# Antibody mutations against a WGR domain-containing protein

The target was a WGR domain-containing protein from Eubacteriales: MWIRSQDKKELVKVIRVYTSRIFGDKKGKYILWGQFSGTNLFGENKTTLGIYPTEERLMEELALIESALKENPEGFYEMR

The starting antibody Fv, with heavy and light chains each numbered sequentially, was: VH: EVQLVESGGGLVQPGGSLRLSCAASGVTFSKSWMNWVRQAPGKGLEWVGVILDKKLKYTTHYAESVKGRFTISRDDSKNSLYLQMNSLKTEDTAVYYCARGDAGIESYFDYWGQGTTVTVSS VL: DIVMTQTPLSLSVTPGQPASISCKSSQSVLESQGNNYLNWVLQKPGQSPQRLIYEGSNRSSGVPDRFSGSGSGTDFTLKISRVEAEDVGVYYCMQAFDPPTFGQGTKLEIK

Backbone model:
């Protein structure tokens, strides 16, 4: 599945989506990561797909990705 | 190989100021979250603060003990992290370490520097 | 702030024997997706800290498999199956769920 990043600057073919929590502030508290095949110059294979203020918003977005994958596994999803 | 090297430590009087630097290599510094952690003589580790990456607008967070006195900044073009310390107190005497988040997992202190010593004494 | 409490604060171990260090947090460091925001860090004499364990149970690269982390939520344990002379130092647990805080440290010595 191809995913357009939340900042609209990347279109990434992801092989894995996963989450992380950011230290204690209201802004940018949770990240959805996209892992892609291959690596950059330092061996990194991930990029930020989106940043969300609460776990509820993160989970809502993850559910939307899952729904889009079920509808069209070879399609595109745009991070909200 | 990942290297983090702190510099700028020294002796300063209470109420004084000091600026620490941390030079990074072997990592994508611009996508790393960078922390300062300190250790007072004979004491344990204390987190000082963090600066996030550009996508997170370089947001900073500080321990209550230093809030308003210390400022973390970074220059991604120089792979460098900074700690500006103002209104220094004797309780700020410590070895100061920079530490990085894990490339695959946020908020995990995967690499540490060698430390630079700050002594605040009359 | 989340308070991290380690026990014991000091232990002395005969080489080849096991060691166990407990870490308790004042609040859960488990997020709803099952990630524990807990690290174990070792500071050897005269050295800077190094990460041993992340997310409660994952060994960092280059850490021997005699080190294992377990637990979840508020209760965590670091185990060393057979202590070696090179394991001497101070072990810290730390959380990164909220602003990071460290336990008091556990000094490991060889008998």
């Amino acid at each position: 599945m191809w995913i357009r990043s939340q900042d609209k600057k990347e279109l990434v073919k992801v092989i894995r989506v996963y989450t992380s929590r950011i230290f204690g502030d209201k802004k940018g508290k949770y990240i959805l990561w996209g892992q892609f095949s291959g690596t950059n110059l330092f061996g990194e294979n991930k990029t930020t797909l989106g940043i969300y203020p609460t776990e509820e918003r993160l989970m809502e977005e993850l559910a939307l990705i899952e729904s889009a994958l079920k509808e069209n596994p070879e399609g595109f999803y745009e991070m909200r | 190989e990942v290297q983090l090297v702190e510099s700028g430590g020294g002796l300063v009087q209470p109420g004084g100021s000091l600026r620490l630097s941390c030079a990074a290599s072997g990592v994508t510094f611009s996508k790393s979250w960078m922390n300062w952690v300190r250790q007072a003589p004979g004491k344990g580790l204390e987190w000082v603060g963090v600066i996030l990456d550009k996508k997170l607008k370089y947001t900073t967070h500080y321990a209550e003990s230093v809030k308003g006195r210390f400022t973390i900044s970074r220059d991604d073009s120089k792979n460098s992290l900074y700690l500006q310390m103002n209104s220094l107190k004797t309780e700020d005497t410590a070895v100061y370490y920079c530490a990085r988040g894990d490339a695959g997992i946020e908020s995990y202190f995967d690499y540490w520097g060698q430390g630079t010593t700050v002594t605040v004494s009359s | 702030d989340i308070v991290m409490t380690q026990t014991p604060l000091s232990l002395s171990v005969t080489p080849g024997q096991p060691a166990s260090i407990s870490c308790k947090s004042s609040q859960s460091v488990l997020e709803s997706q099952g990630n524990n925001y807990l690290n174990w860090v070792l500071q050897k004499p005269g050295q800077s800290p190094q990460r041993l364990i992340y997310e409660g149970s994952n060994r960092s690269s280059g850490v021997p498999d005699r080190f294992s982390g377990s637990g979840s939520g508020t209760d965590f344990t670091l185990k060393i199956s057979r202590v070696e002379a090179e394991d001497v130092g101070v072990y810290y647990c730390m959380q990164a769920f909220d602003p990071p805080t460290f336990g008091q440290g556990t000094k490991l010595e060889i008998k």

Every structure and every change in binding described here was computed, not measured.

1. We begin with heavy Glu106 to Asp, in CDR-H3, where the glutamate had no stable contact with the target. The mutation was predicted to be neutral. The shorter acid only grazed target Lys46, so apparently little was gained or lost. The starting design remained the reference, our best design so far.

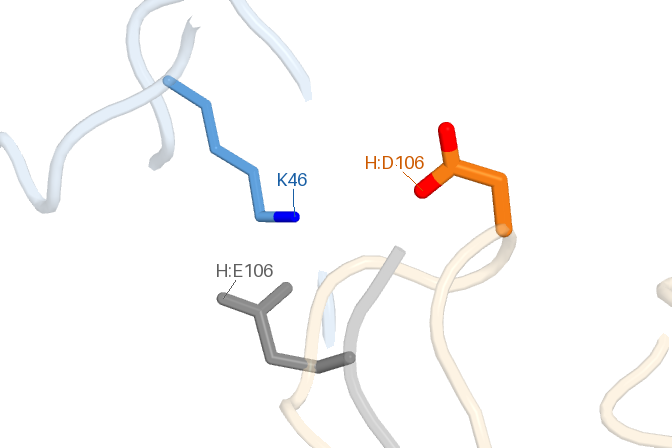
Heavy Glu106 to Asp near target Lys46, with the old binder overlaid on the new pose, the old side chain gray, the new one orange and the target blue. Throughout, dashed lines are the polar contacts of just the one model drawn; the description keeps to bonds found in a majority of the models.

2. Next came heavy Ser107 to Leu in CDR-H3 and light Pro99 to His in CDR-L3. The serine had no steady partner, and the proline brushed target Gly24. The prediction was again neutral. Both new side chains settled against target Phe23, while light Asp98 lost its salt bridge to target Arg21, so gains and losses may have cancelled.

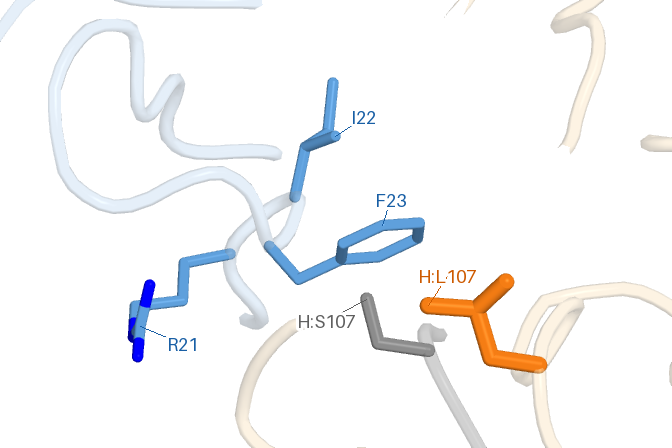
Heavy Ser107 to Leu beside target Arg21, Ile22 and Phe23.

3. Heavy Lys55 to Arg changed a CDR-H2 residue that formed salt bridges with target Asp7 and Glu10, lay against target Thr48 and hydrogen-bonded to its backbone. This was predicted to be deleterious, and the mutant could not be placed reliably on the target. Arginine kept the charge, so perhaps its broad guanidinium group fitted poorly where lysine's compact tip had sat.

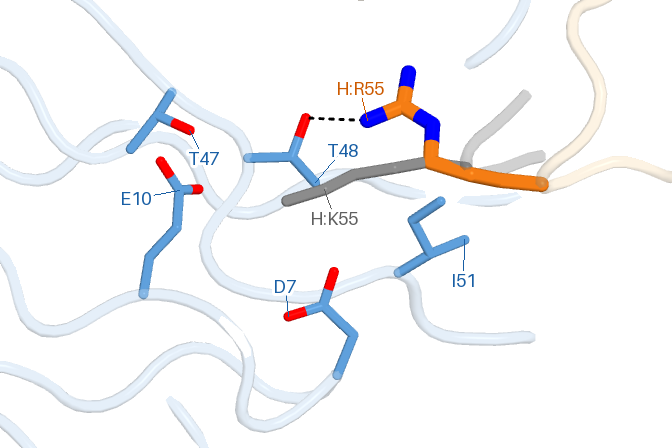
Heavy Lys55 to Arg with target Asp7, Glu10 and Thr48.

4. Heavy Lys55 to Arg returned alongside heavy Trp33 to Gly and light Ala96 to Gly. The CDR-H1 tryptophan had rested on target Ile22 and Ile31, and the CDR-L3 alanine had just reached target Phe23. The combination was predicted to be deleterious. No trustworthy pose emerged. Removing a large hydrophobic ring plausibly hurt, but the arginine had already been unfavorable alone.

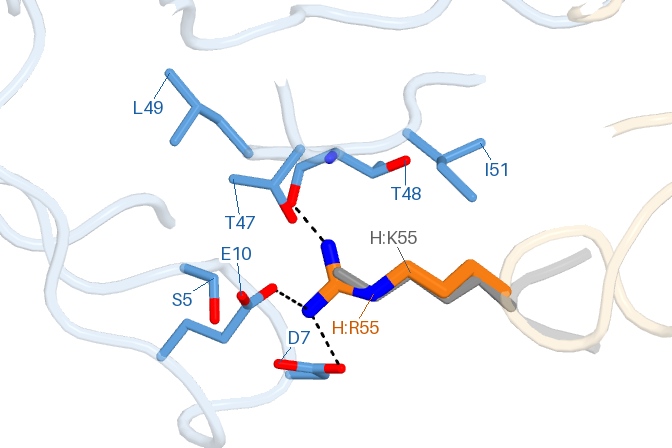
Heavy Lys55 to Arg in the triple mutant, with target Asp7, Glu10 and Thr48.

5. This mutant paired heavy Phe109 to Leu with light Phe97 to Ile. The first position, in CDR-H3, had no regular target contact; the second, in CDR-L3, met target Arg21 through packing and a backbone hydrogen bond. The predicted effect was neutral. Isoleucine kept the backbone bond but lost the packing, a loss possibly offset by a new salt bridge from heavy Lys31 to target Glu10.

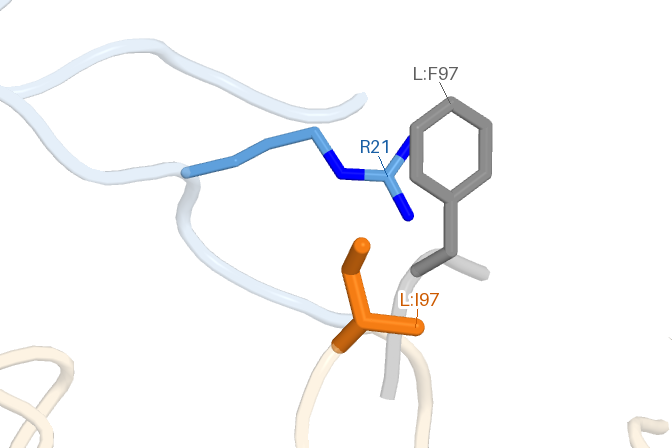
Light Phe97 to Ile beside target Arg21.

6. Heavy Leu52 to Glu, heavy Leu56 to Asp and heavy Ser107 to Tyr came together. In CDR-H2, Leu52 skimmed target Ile22 and Leu56 lay on target Ile22 and Ile51, while the serine was unengaged. The prediction came out deleterious, with a pose too uncertain to read. Putting acids against isoleucines was a likely cost, since burying a charge strips away its water, but the mutations were not separated.

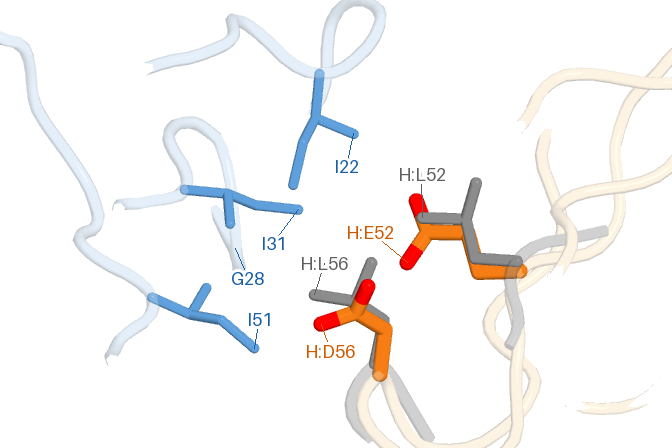
Heavy Leu52 to Glu and Leu56 to Asp, overlaid on the reference pose, near target Ile22, Ile31 and Ile51.

7. Heavy Glu106 to His revisited the CDR-H3 glutamate that lacked a steady partner. It was predicted to be neutral. Histidine lay against target Thr19 and Ser20 and hydrogen-bonded to the Thr19 backbone, so added contacts alone did not guarantee a gain.

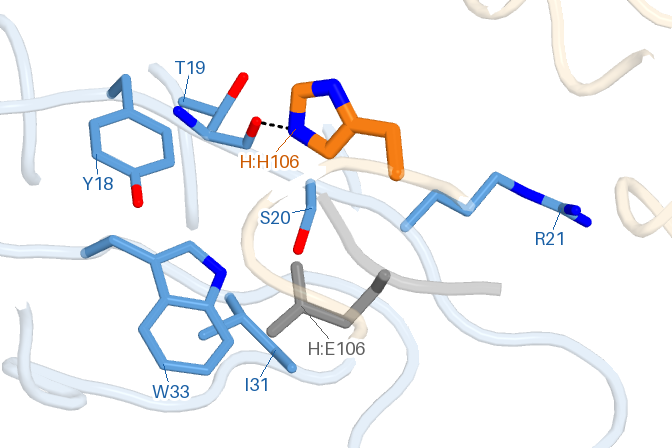
Heavy Glu106 to His near target Tyr18, Thr19 and Ser20.

8. Light Glu31 to Phe was combined with light Ala96 to Phe. The glutamate, in CDR-L1, sat near another negative charge, target Glu55, and the alanine grazed target Phe23. This mutant was predicted to be beneficial and became the reference. Light Phe31 spread across target Thr19, Ser20, Arg21, Tyr30, Glu55 and Leu58, whereas light Phe96 made only glancing contact. Trading repulsion for aromatic packing seemed the likeliest reason, although neither mutation was tested alone.

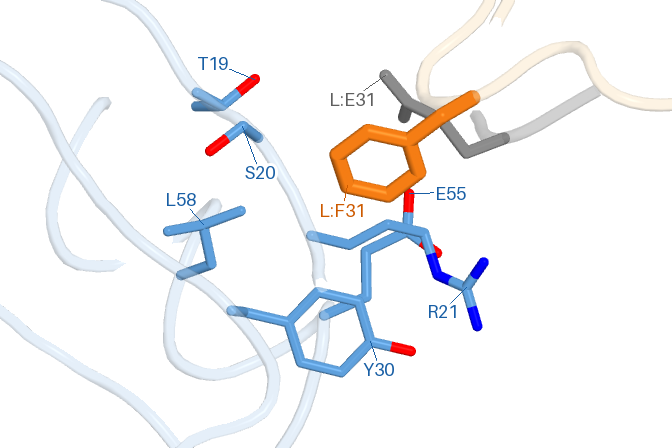
Light Glu31 to Phe among target Thr19, Ser20, Arg21, Tyr30, Glu55 and Leu58.

9. Light Asp98 to Asn altered a CDR-L3 residue that now only brushed target Arg21 and Phe23. The predicted effect was deleterious. Asparagine made the same faint contacts, which left the result unexplained.

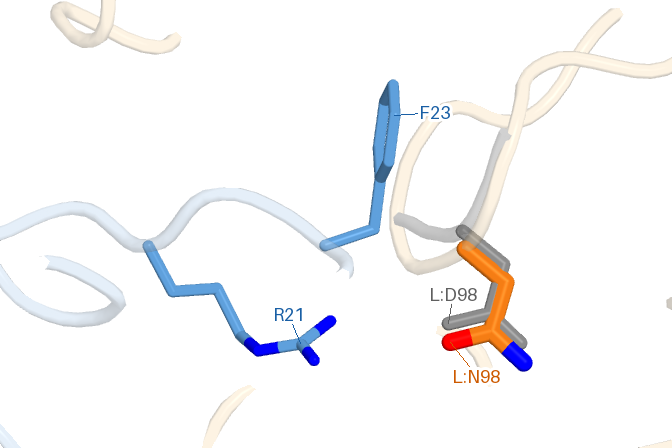
Light Asp98 to Asn near target Arg21 and Phe23.

10. Heavy Asp53 to Asn, at a CDR-H2 position without stable target contact, accompanied light Phe31 to Tyr, on the patch around target Thr19 and Tyr30. Together they were predicted to be deleterious. Tyrosine hydrogen-bonded to target Thr19 but no longer packed against target Glu55 and Leu58. Its hydroxyl may have shifted the ring, though the asparagine, still out of contact, could have affected its own loop.

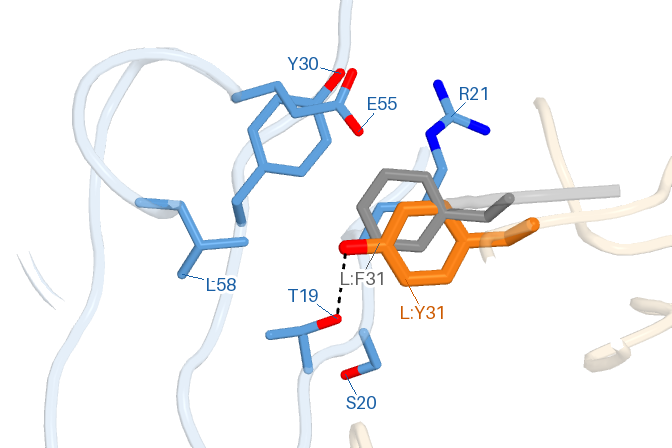
Light Phe31 to Tyr with target Thr19, Tyr30, Glu55 and Leu58.

11. Now consider heavy Gly26 to Leu, heavy Asp102 to Asn and light Tyr37 to Arg. The CDR-H1 glycine skimmed target Phe42, and the CDR-H3 aspartate formed a salt bridge with target Lys46. The CDR-L1 tyrosine lay against target Arg21 and hydrogen-bonded to its backbone. The mutant was predicted to be strongly deleterious and gave no dependable pose. Removing a salt bridge and bringing arginine up to arginine could both have contributed.

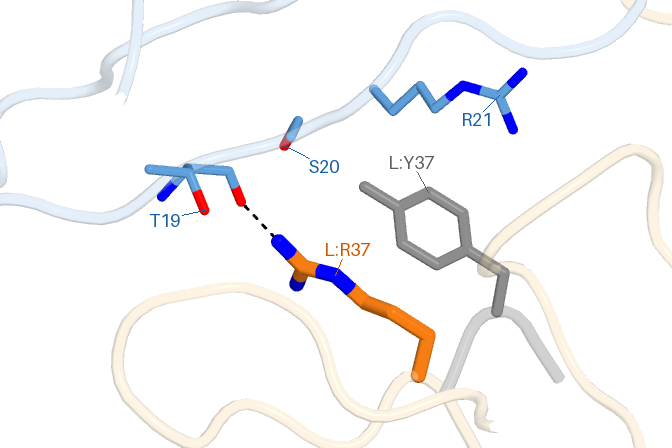
Light Tyr37 to Arg beside target Thr19, Ser20 and Arg21.

12. Heavy Thr28 to Arg was paired with light Tyr37 to Ile. The threonine, in CDR-H1, hydrogen-bonded to target Asn40 and Glu44, while the tyrosine held target Arg21. Here too the prediction was strongly deleterious. Arginine replaced the threonine's bonds with packing and a salt bridge to target Glu44, but isoleucine made no lasting contact. This mutant and the previous one both lacked light Tyr37, which suggested its importance without isolating it.

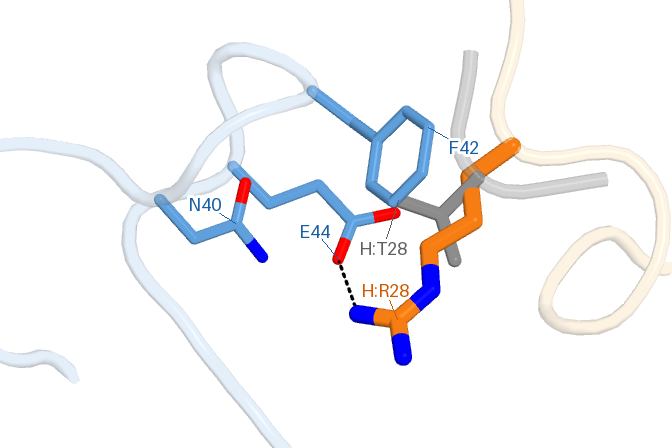
Heavy Thr28 to Arg with target Asn40, Phe42 and Glu44.

13. Heavy Ala103 to Pro came with light Gln33 to Asn. The CDR-H3 alanine made backbone hydrogen bonds to target Ser20 and Trp33 and touched target Ile31 and Trp33; the CDR-L1 glutamine had no steady partner in this reference. The pair was predicted to be neutral. Proline kept only the packing against target Trp33, while asparagine gained hydrogen bonds to target Thr19, perhaps in compensation.

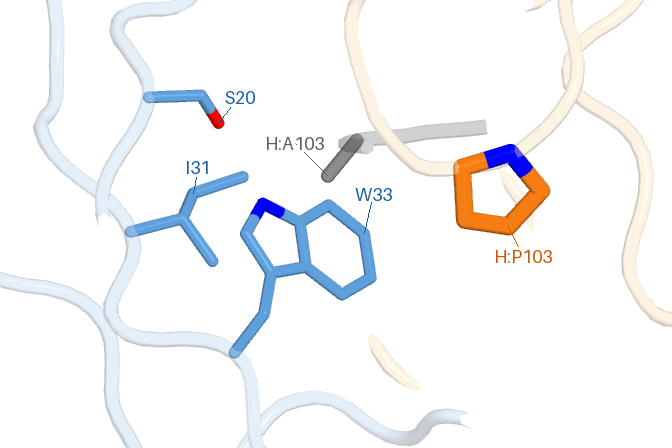
Heavy Ala103 to Pro near target Ser20, Ile31 and Trp33.

14. Light Phe31 to Asn, on its own, replaced the ring covering the patch around target Thr19, Tyr30 and Leu58. It was predicted to be deleterious. Asparagine scarcely reached target Thr19. Because it was also uncharged, the comparison suggested that phenylalanine supplied useful packing beyond relieving the original repulsion.

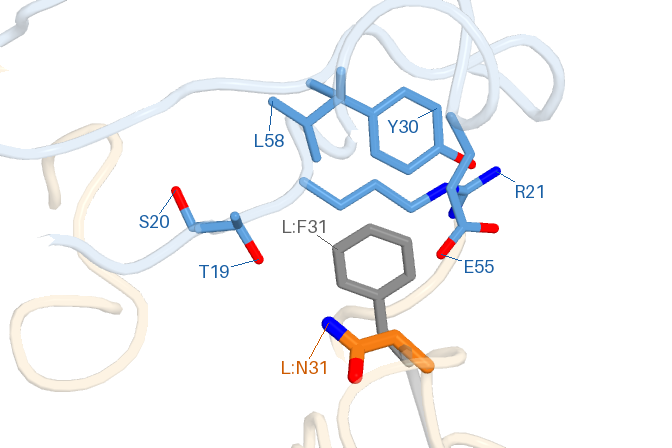
Light Phe31 to Asn with target Thr19, Tyr30, Glu55 and Leu58.

15. Within CDR-H3, heavy Asp102 to Trp joined heavy Gly104 to Lys. The aspartate had paired with target Lys46, and the glycine lightly touched target Trp33 and Lys46. A deleterious effect was predicted. Tryptophan found no stable partner, and the new lysine pressed against target Lys46. The likely cost was exchanging attraction for repulsion at that target lysine.

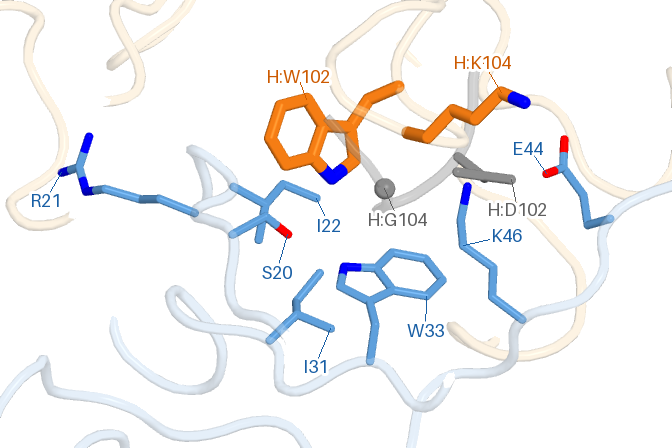
Heavy Asp102 to Trp and Gly104 to Lys near target Trp33, Glu44 and Lys46.

16. Light Asn35 to Lys, light Phe97 to Trp and light Asp98 to Thr were made together. The CDR-L1 asparagine grazed target Thr19, the phenylalanine held target Arg21, and the aspartate brushed target Arg21 and Phe23. Predicted to be strongly beneficial, all three passed into the new reference. Tryptophan kept the packing and backbone bond to target Arg21, while lysine and threonine made only slight contacts. Elsewhere, heavy Lys31 gained a hydrogen bond to target Thr47, and heavy Glu106 met target Trp33. The larger ring may have covered the arginine better, but the contacts did not readily explain so large a gain.

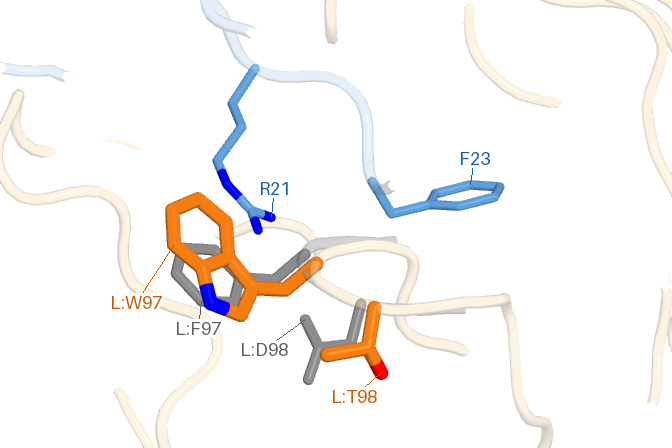
Light Phe97 to Trp and Asp98 to Thr beside target Arg21 and Phe23.

17. Light Thr98 to Asp restored the earlier residue where threonine just reached target Phe23. The reversal was predicted to be neutral, and the reference kept threonine. Aspartate again only skimmed target Arg21 and Phe23, so the preceding gain probably came from light Trp97, light Lys35 or both.

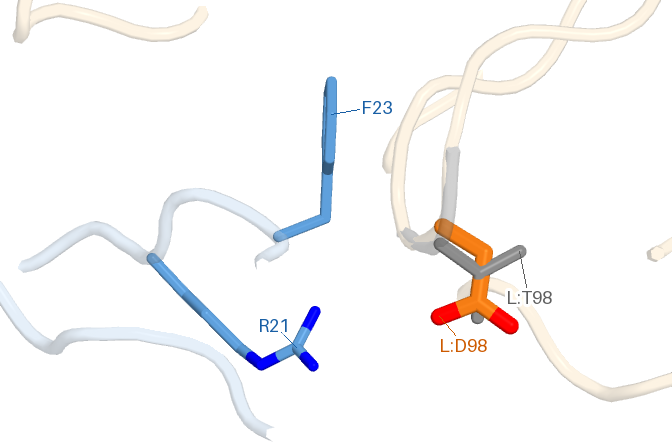
Light Thr98 to Asp near target Arg21 and Phe23.

18. Heavy Lys54 to Glu reversed the charge of a CDR-H2 residue lying close to target Lys9. The mutation was predicted to be beneficial and was carried forward. Glutamate formed a salt bridge with that lysine, and neighboring heavy Lys55 added packing against target Asp7. Turning repulsion into attraction was the most likely reason.

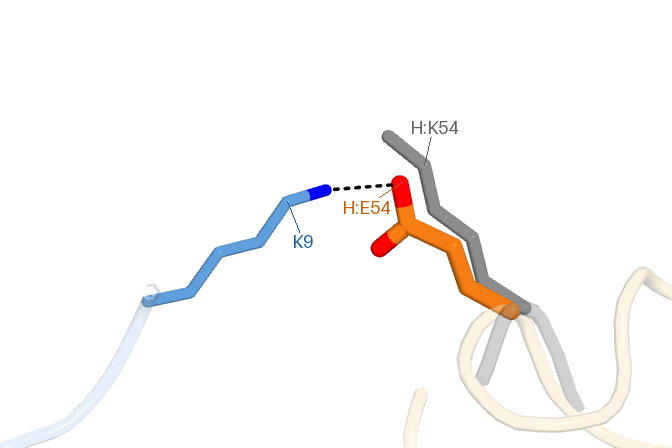
Heavy Lys54 to Glu beside target Lys9.

That mutant was the best overall, predicted to bind far better than the start and modelled with a confident interface. It carried heavy Glu54 and light Phe31, Lys35, Phe96, Trp97 and Thr98.

Its sequence was: VH: EVQLVESGGGLVQPGGSLRLSCAASGVTFSKSWMNWVRQAPGKGLEWVGVILDEKLKYTTHYAESVKGRFTISRDDSKNSLYLQMNSLKTEDTAVYYCARGDAGIESYFDYWGQGTTVTVSS VL: DIVMTQTPLSLSVTPGQPASISCKSSQSVLFSQGKNYLNWVLQKPGQSPQRLIYEGSNRSSGVPDRFSGSGSGTDFTLKISRVEAEDVGVYYCMQFWTPPTFGQGTKLEIK

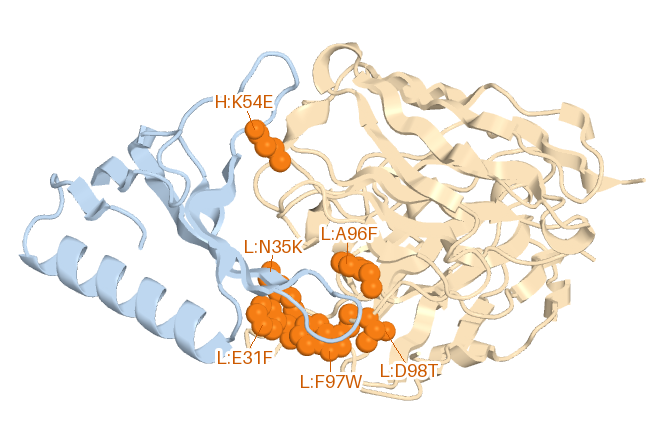
The final complex, with the target pale blue, the binder pale orange and side chains that differ from the start as orange spheres.

So what did this target want from a binder? On the light chain, the predictions favored aromatic rings around the target strand from Thr19 to Arg21. The clearest case was phenylalanine at light 31, which in the final model lay on target Thr19, Ser20 and Tyr30. Light Tyr37 and Trp97 held target Arg21, though their support came from combined mutations. Nearby, hydrophobic heavy Trp33, Leu52 and Leu56 covered the patch formed by target Ile22, Ile31 and Ile51, while heavy Trp47 and Val50 and light Pro99 and Pro100 surrounded target Phe23.

Around that core, the predictions favored complementary polar groups on the heavy chain: Glu54 facing target Lys9, Lys55 facing target Asp7 and Glu10, and probably Asp102 facing target Lys46 and Thr28 bonding to target Asn40 and Glu44. Heavy 106 tolerated both replacements tried. The predictions argued against arginine at heavy 55 and asparagine at light 31 or 98. Less directly, they also argued against acids on the isoleucine patch, losing light Tyr37, and placing like charges beside target Lys9, Lys46 or Glu55.